Mutation trials on a minibinder against tryptophanase

The target was tryptophanase from Mycobacterium sp. JS623.

Target sequence: MGGVNTRSGAHKPTQRPVLPDDTKLAWELADTARNHLSAAETSSVHIAIGLGDQFAAIDLLLTVIAREQVHADADLMATVTAWLDCYRGHDDEPRLRDLLAGVAAGACPARAPDAVRRDDPGLDAATA

Starting binder sequence: SEEERIEKAIELAYEVYEKEAKEIKKKYPELNLEPVNLTKISKIDEGSGPLELIVRFNAERKVLVLAVRDKKTGKILVAISVELKVEEEQ

The two are predicted to dock like this:
């Protein structure tokens, strides 16, 4: 049961059938990042989770994991990807997906402009 | 003033923390709930509505979150997270 925003209306949908448990996801990311969080960042993460703002917690955690180049296992990365897929259209989703790409590589920053889009030079002969 | 509202929010947070710590210890006696200093995590220059107290305890993660919100604006005046230790660590 996940939602971006809730009201006291009876009309709100109550299911996110493919969304992983975002509270559990946030805690797994916190475990991954734990030795790289400042005290202020730790407090912010815990408070965001406790108040039900898992998006804010995951945003912060992904930012720290990417910044510190923390190793995250493939299963965790897949869970974050599934979580992000539920946020298509959200203003922050593209930025977070770029962060996620940098975390998955573990060696390279997030995609630089056009650095990953090299094509075979045989067709275009342009920069490839 | 804004400082006075924040001070009142801190006082309310301490009162609620002490009450909730007793309830948590009663339900989860293995957890060690040491007194902690509450610190604000945000500053708010606005807010004149009634204060709302928010308490969230995650027993699996051993984290207690307590916050005071201005109910009119929805802004959090103070919040604290407390990580609790399992008694058997000692």
């Amino acid at each position: 049961m996940g939602g971006v925003n809730t009201r006291s209306g009876a009309h709100k949908p109550t299911q996110r059938p493919v969304l992983p448990d975002d509270t559990k996801l946030a805690w797994e990311l916190a475990d991954t990042a734990r030795n790289h969080l400042s005290a202020a960042e730790t407090s912010s993460v815990h408070i965001a989770i406790g108040l039900g703002d898992q998006f804010a917690a995951i945003d912060l955690l992904l930012t720290v994991i990417a910044r510190e180049q923390v190793h995250a296992d493939a299963d965790l990365m897949a869970t974050v990807t599934a979580w992000l897929d539920c946020y298509r259209g959200h203003d922050d989703e593209p930025r977070l997906r770029d962060l996620l790409a940098g975390v998955a590589a573990g060696a390279c920053p997030a995609r630089a402009p056009d650095a990953v889009r090299r094509d075979d030079p045989g067709l275009d002969a342009a920069t490839a | 003033s804004e400082e006075e509202r924040i001070e009142k929010a801190i006082e309310l947070a301490y009162e609620v923390y002490e009450k909730e710590a007793k309830e948590i210890k009663k339900k989860y006696p293995e957890l060690n709930l040491e007194p902690v200093n509450l610190t604000k995590i945000s500053k708010i220059d606005e807010g004149s509505g009634p204060l709302e107290l928010i308490v969230r305890f995650n027993a699996e993660r051993k984290v207690l979150v307590l916050a005071v919100r201005d109910k009119k604006t929805g802004k959090i005046l103070v919040a604290i997270s407390v990580e609790l230790k399992v008694e058997e660590e000692q």

Nothing here rests on measurement; every structure and every outcome was computed.

Trial 1. Predicted affinity for the target after I41G/I54Y/A67E: sharply reduced. In the starting binder, I54 on strand 2 and A67 on strand 3 both lay against target L51, while loop residue I41 grazed target I47. The variant could not be placed on the target with confidence. A carboxylate and a bulky phenol beside one leucine may have spoiled a close nonpolar fit, though no mutation was tested alone. The starting design remained the incumbent.

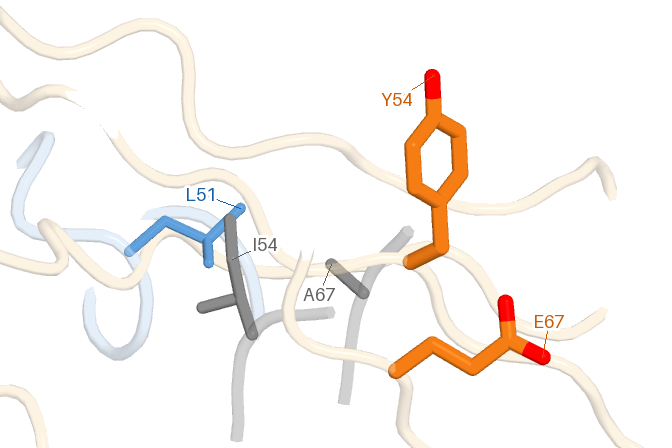
I54Y and A67E near target L51, overlaid on the earlier pose, with old side chains in gray, new ones in orange and the target in blue. These views use one predicted model apiece and draw its polar contacts as dashes; the description keeps to bonds found in a majority of the models.

Trial 2. Quick pass on I41M/R61Y/A79Y: seemed to hurt predicted binding badly. Binder loop residue R61 had rested on target W27 and formed a salt bridge with target D31. Binder A79, on strand 4, had met target I47, which binder I41 only brushed. No reliable complex emerged. Tyrosine cannot supply the charge of arginine, and at position 79 it probably needed more room than a methyl group had left.

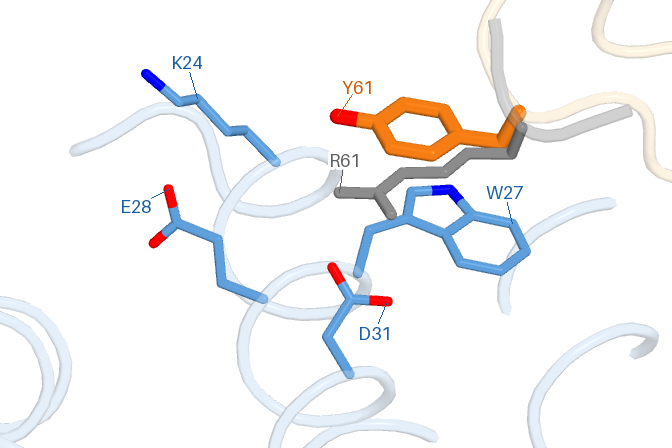
R61Y, overlaid on the earlier pose, beside target K24, W27, E28 and D31.

Trial 3. With I41V/A67T, the modelled complex seemed far more loosely bound. The mutations shortened the binder loop side chain near target I47 and put a branched, hydroxyl-bearing residue where alanine had met target L51. Modest as they were, they left the binding mode uncertain. The space beside L51 may have been too tight for threonine, but the valine could also have contributed.

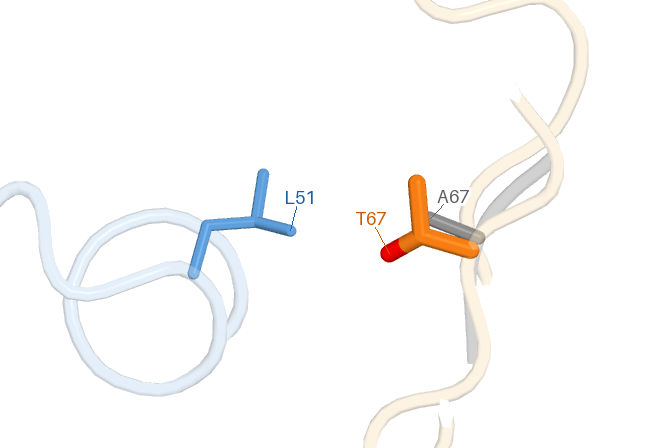
A67T next to target L51.

Trial 4. Computed affinity after R56Q/A67Y: greatly reduced. Binder R56, on strand 2, had lain over target G50, and binder A67 against the neighbouring L51. The variant had no dependable pose from which to read new contacts. Glycine leaves an open patch on a helix that a long arginine can cover, so the loss could have come from poorer coverage there, from tyrosine crowding L51, or from both.

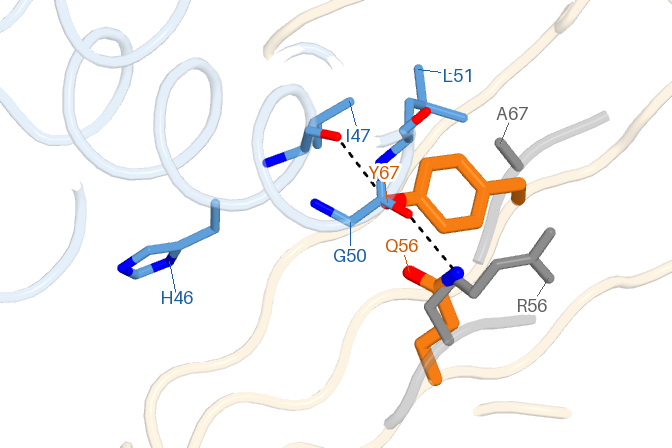
A67Y and R56Q with target H46, I47, G50 and L51.

Trial 5. Quick pass on V16A/E23K: seemed to help predicted binding. Both positions were in binder helix 1, and neither held a steady target contact before or after. Elsewhere, on strand 4, binder S81 gained contact with target I47 and binder E83 gained a salt bridge to target R34. The smaller side chain or the reversed charge may have acted indirectly, perhaps on how the helix supported the strands. The variant became the incumbent.

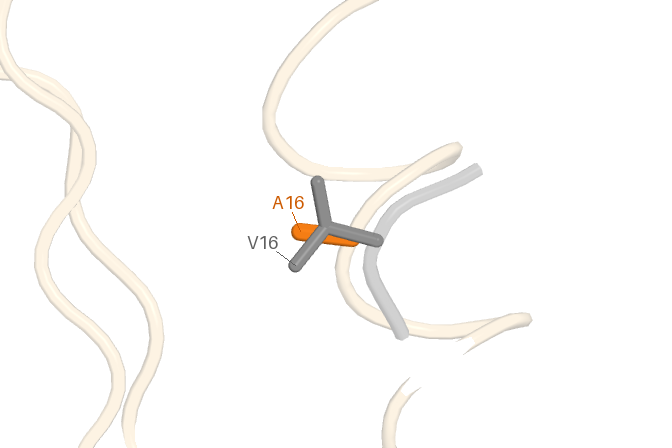
V16A in the binder, with no target residue near enough to draw.

Trial 6. With R61H/S81T, the modelled complex seemed about as tightly bound. Binder H61 stayed against target W27 but gave up the salt bridge to D31. Binder T81 kept contact with target I47 but lacked the serine's hydrogen bond to target S43. This suggested that both polar links were dispensable while the packing survived, although opposing effects could have cancelled. Neither mutation was carried forward.

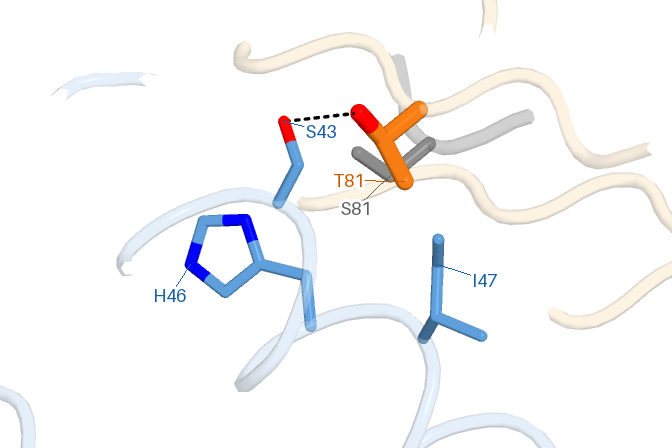
S81T among target S43, H46 and I47.

Trial 7. Expected affinity after R56V/V63D: much lower. Binder V63, on strand 3, had sat against the rings of target W27 and H46, and binder R56 had covered target G50. The prediction settled on no convincing arrangement. Burying aspartate against those rings would cost it its bound water, and valine has little of arginine's reach; either could have accounted for the drop.

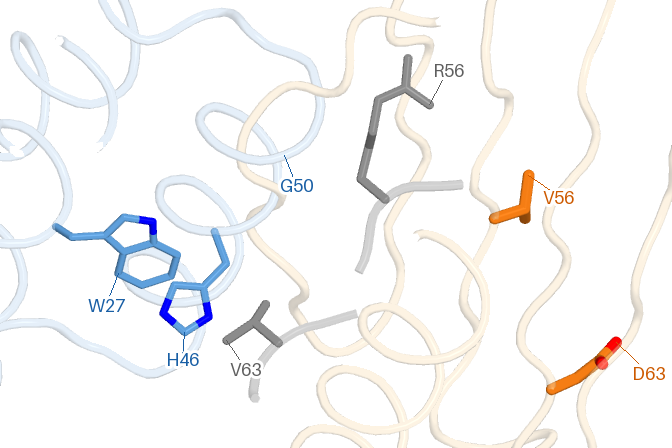
R56V and V63D, overlaid on the earlier pose, with target W27, H46 and G50.

Trial 8. Quick pass on N58L/R61K/A79P: seemed to weaken computed binding severely. In the incumbent, N58 on strand 2 skimmed target W27, R61 engaged target W27 and D31, and A79 met target I47. The variant's placement was unreliable. Lysine preserved the positive charge, whereas proline removed a backbone hydrogen-bond donor from strand 4, making A79P a plausible but unproven cause.

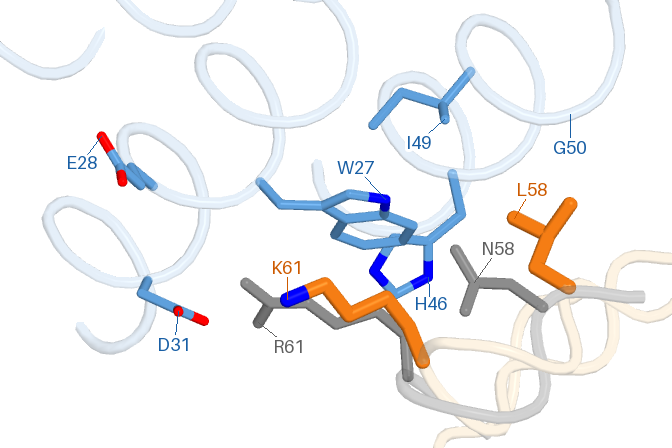
R61K and N58L near target W27, E28, D31, H46, I49 and G50.

Trial 9. With R61F/V65A, the predicted complex seemed much more loosely bound. Binder V65 had occupied a central spot on strand 3, touching target I47, G50 and L51. No trustworthy pose was found. Trimming the valine probably left a gap in the nonpolar middle of the interface, while phenylalanine at binder position 61 could not pair with target D31 as arginine had.

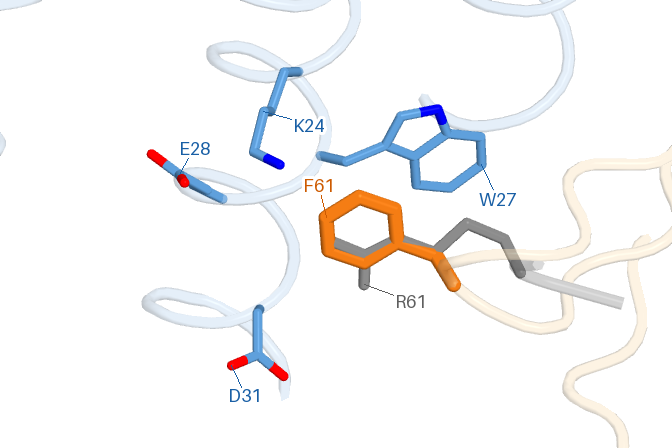
R61F beside target K24, W27, E28 and D31.

Trial 10. Predicted affinity after R56K/S81W/E83F: steeply reduced. Binder S81 had hydrogen-bonded to target S43 and touched I47, binder E83 had paired with target R34, and binder R56 had covered target G50. The new contacts could not be established. Two large aromatic groups on the same face of strand 4 may have held the binder away from the target helix, though the lysine's share was unknown.

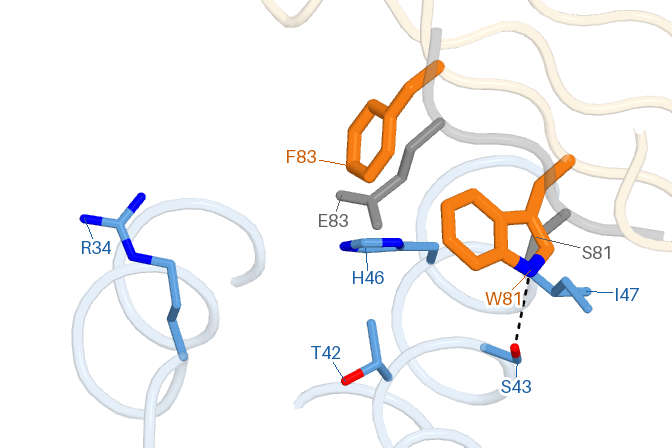
S81W and E83F with target R34, T42, S43, H46 and I47.

Trial 11. Quick pass on R56P/A79V/E83D: seemed to hurt modelled binding greatly. The binder shifted. Its P56 touched target H46 as well as G50, but V79 only skimmed target S43 and I47, and the shorter D83 lost the salt bridge to target R34. Binder V65 also left target G50, while binder A67 and I76 both left target L51. Proline in strand 2 or added bulk at position 79 may have pried the sheet off this nonpolar patch.

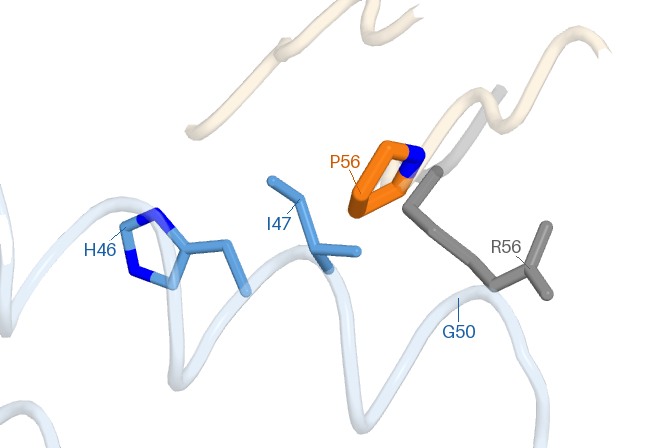
R56P with target H46, I47 and G50, the old binder overlaid on the new pose.

Trial 12. With R61W/E83H, the computed complex seemed far less tightly bound. Binder W61 lay against target W27 and E28 without the former salt bridge to D31, and binder H83 made no steady contact where glutamate had paired with target R34. Since trial 6 had tolerated losing the D31 bridge, the likelier causes were the bulk of tryptophan, the change at position 83, or the removal of both charge pairs together.

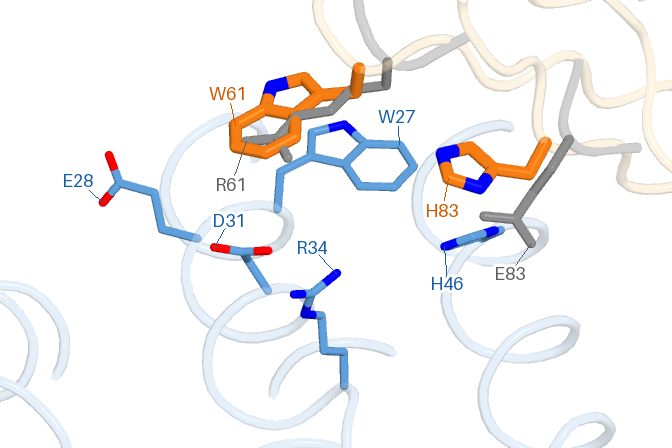
R61W and E83H near target W27, E28, D31, R34 and H46.

Trial 13. Predicted affinity after P35K/I41L: improved. Binder L41 rested against target I47, as isoleucine had in the incumbent, and position 35 on strand 1 had no steady target contact in either form. The salt bridge from binder E83 to target R34 disappeared, so it was apparently not essential. The contacts did not explain the gain; leucine may have fitted I47 better, or removing proline may have eased the strand. Both mutations joined V16A/E23K in the new incumbent.

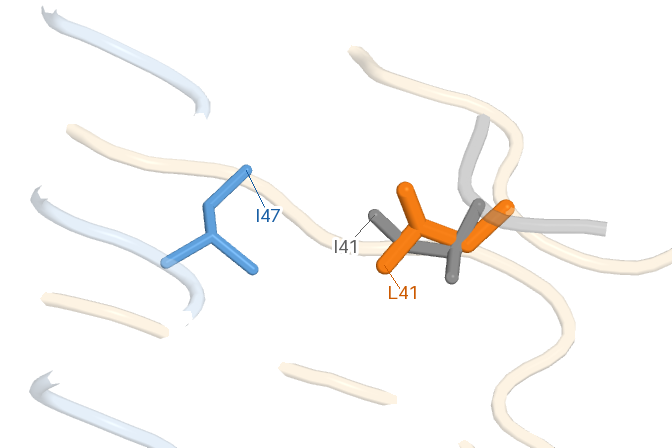
I41L beside target I47, the old binder overlaid on the new pose.

Trial 14. Quick pass on V55A/S81R: seemed very damaging to predicted binding. Where serine had touched target I47, binder R81 reached target T42, S43 and H46, hydrogen-bonding to the latter two. Binder E83 meanwhile lost contact with H46. Position 55, on strand 2, had no steady target contact with either side chain, so alanine there may have weakened the binder's own fold. Whichever mutation was responsible, the added hydrogen bonds did not compensate.

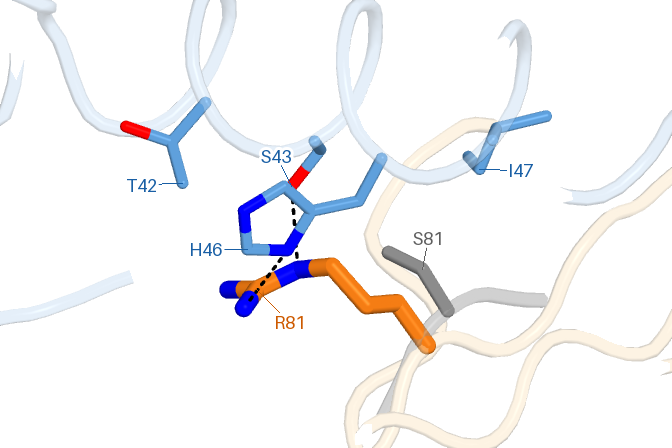
S81R among target T42, S43, H46 and I47.

Trial 15. With L12I/L33P/N37F, the modelled complex seemed more tightly bound. On binder strand 1, N37 had only brushed target S43, whereas F37 spread across target A39, A40 and S43. Such small side chains leave a shallow surface that plausibly suited a flat ring. The pose shifted: binder S81 gained packing against S43, while binder T39 left target I47 and binder V65 left target G50. Positions 12 (helix 1) and 33 (strand 1) made no steady target contact before or after, but indirect contributions could not be excluded. All three mutations entered the incumbent.

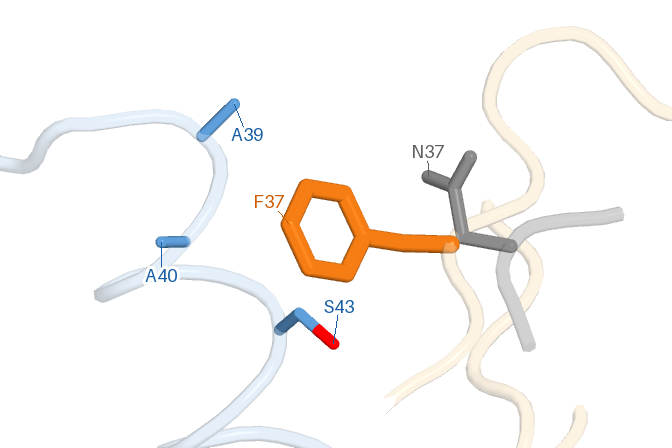
N37F against target A39, A40 and S43.

Trial 16. Computed affinity after R56I/R61E: heavily reduced. The two binder arginines had covered target G50 and W27, respectively, and the variant found no well-defined position. Glutamate at 61 would have faced target D31 with a like charge, probably turning attraction into repulsion. The shorter, branched isoleucine may also have covered G50 poorly.

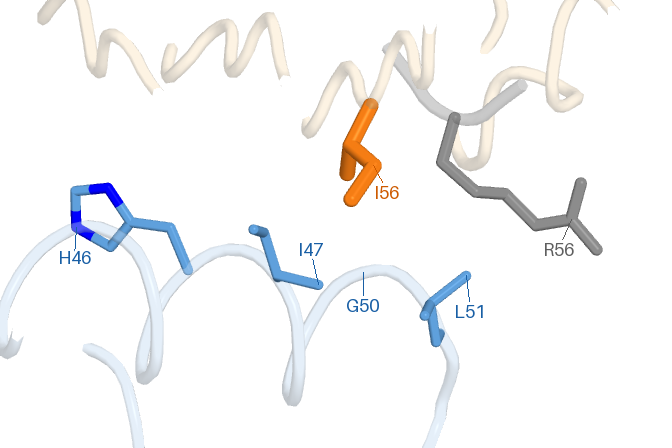
R56I near target H46, I47, G50 and L51.

Trial 17. Quick pass on R56T/A79V/S81T: seemed to cut predicted binding sharply. The binder adopted a different pose. Its residue 56 moved from target G50 to S43, H46 and I47, with a hydrogen bond to H46. Its residue 79 moved from target I47 to W27, and its residue 81 left target S43 and I47 to touch G50 and hydrogen-bond to that backbone. Three side chains branched close to the main chain may have made the sheet too uneven for its earlier fit.

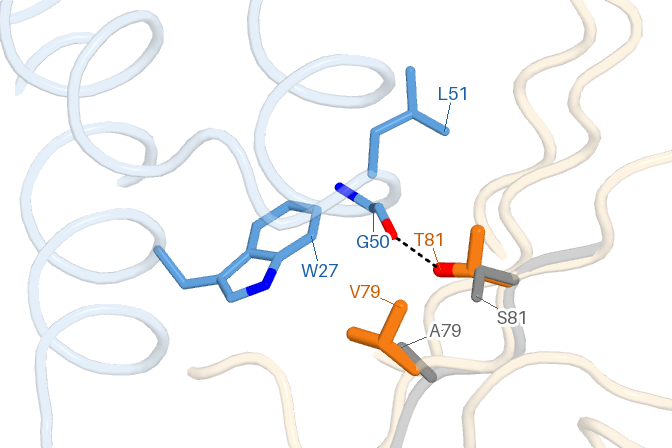
S81T and A79V with target W27, G50 and L51, the old binder overlaid on the new pose.

Trial 18. With A67E/A79S, the predicted complex seemed far more weakly held. The two binder alanines had presented methyl groups to target L51 and I47, respectively. No credible pose was obtained for their replacements. Neither aliphatic target side chain could satisfy a carboxylate or a hydroxyl, so added polarity was a reasonable explanation, consistent with trial 1, which also included A67E.

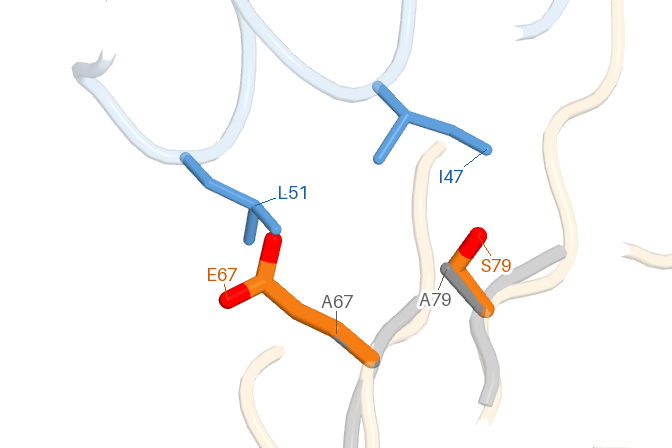
A67E and A79S, overlaid on the earlier pose, beside target I47 and L51.

Trial 19. Expected affinity after S81N/E83Q: greatly reduced. Binder N81 touched and hydrogen-bonded to target H46, abandoning the serine's contacts with target S43 and I47. Binder Q83 only grazed H46, against which glutamate had rested. The pose shifted, and binder F37 lost target A40. The longer asparagine may have drawn strand 4 toward a new partner at the expense of the wider fit, though its effect was not separated from that of E83Q. The incumbent stood.

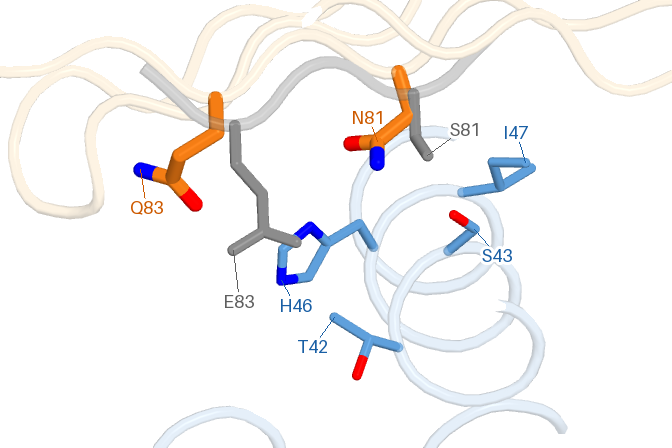
S81N and E83Q with target T42, S43, H46 and I47.

The best design overall was the incumbent from trial 15, carrying L12I/V16A/E23K/L33P/P35K/N37F/I41L. It was predicted to bind far better than the start, and its interface was modelled with confidence.

Final binder sequence: SEEERIEKAIEIAYEAYEKEAKKIKKKYPELNPEKVFLTKLSKIDEGSGPLELIVRFNAERKVLVLAVRDKKTGKILVAISVELKVEEEQ

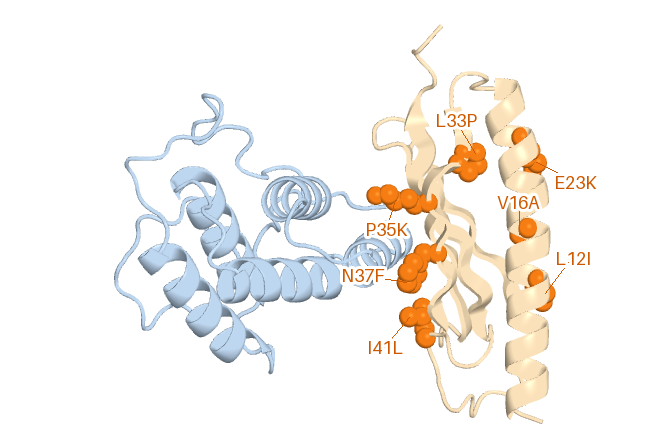
The whole final complex, with the target in pale blue, the binder in pale orange and side chains that differ from the start as orange spheres.

The predictions favored a binder that laid a compact, nonpolar sheet against the target's helical surface. Binder I54, V65, A67 and I76 gathered around target L51, binder V65 and A79 met target I47, and binder V63 met target W27 and H46. The preferred side chains were aliphatic, with alanine at 67 and 79. Every variant that altered position 54, 63, 65, 67 or 79 fared far worse, although always in company with other mutations.

Around that center, the predictions favored keeping binder R56 over target G50, a small serine at 81 hydrogen-bonded to target S43, and E83 beside target H46. Binder R61 suited target W27 and D31, though histidine there was tolerated together with threonine at 81. Gains came from sets of mutations outside the center, which included leucine at 41, an aromatic ring at 37 over target A39, A40 and S43, and several changes with no steady target contact. The predictions argued against charge or bulk facing target I47 and L51, acidic residues near target W27 and D31, proline at binder positions 56 and 79, and trading established packing for new hydrogen bonds.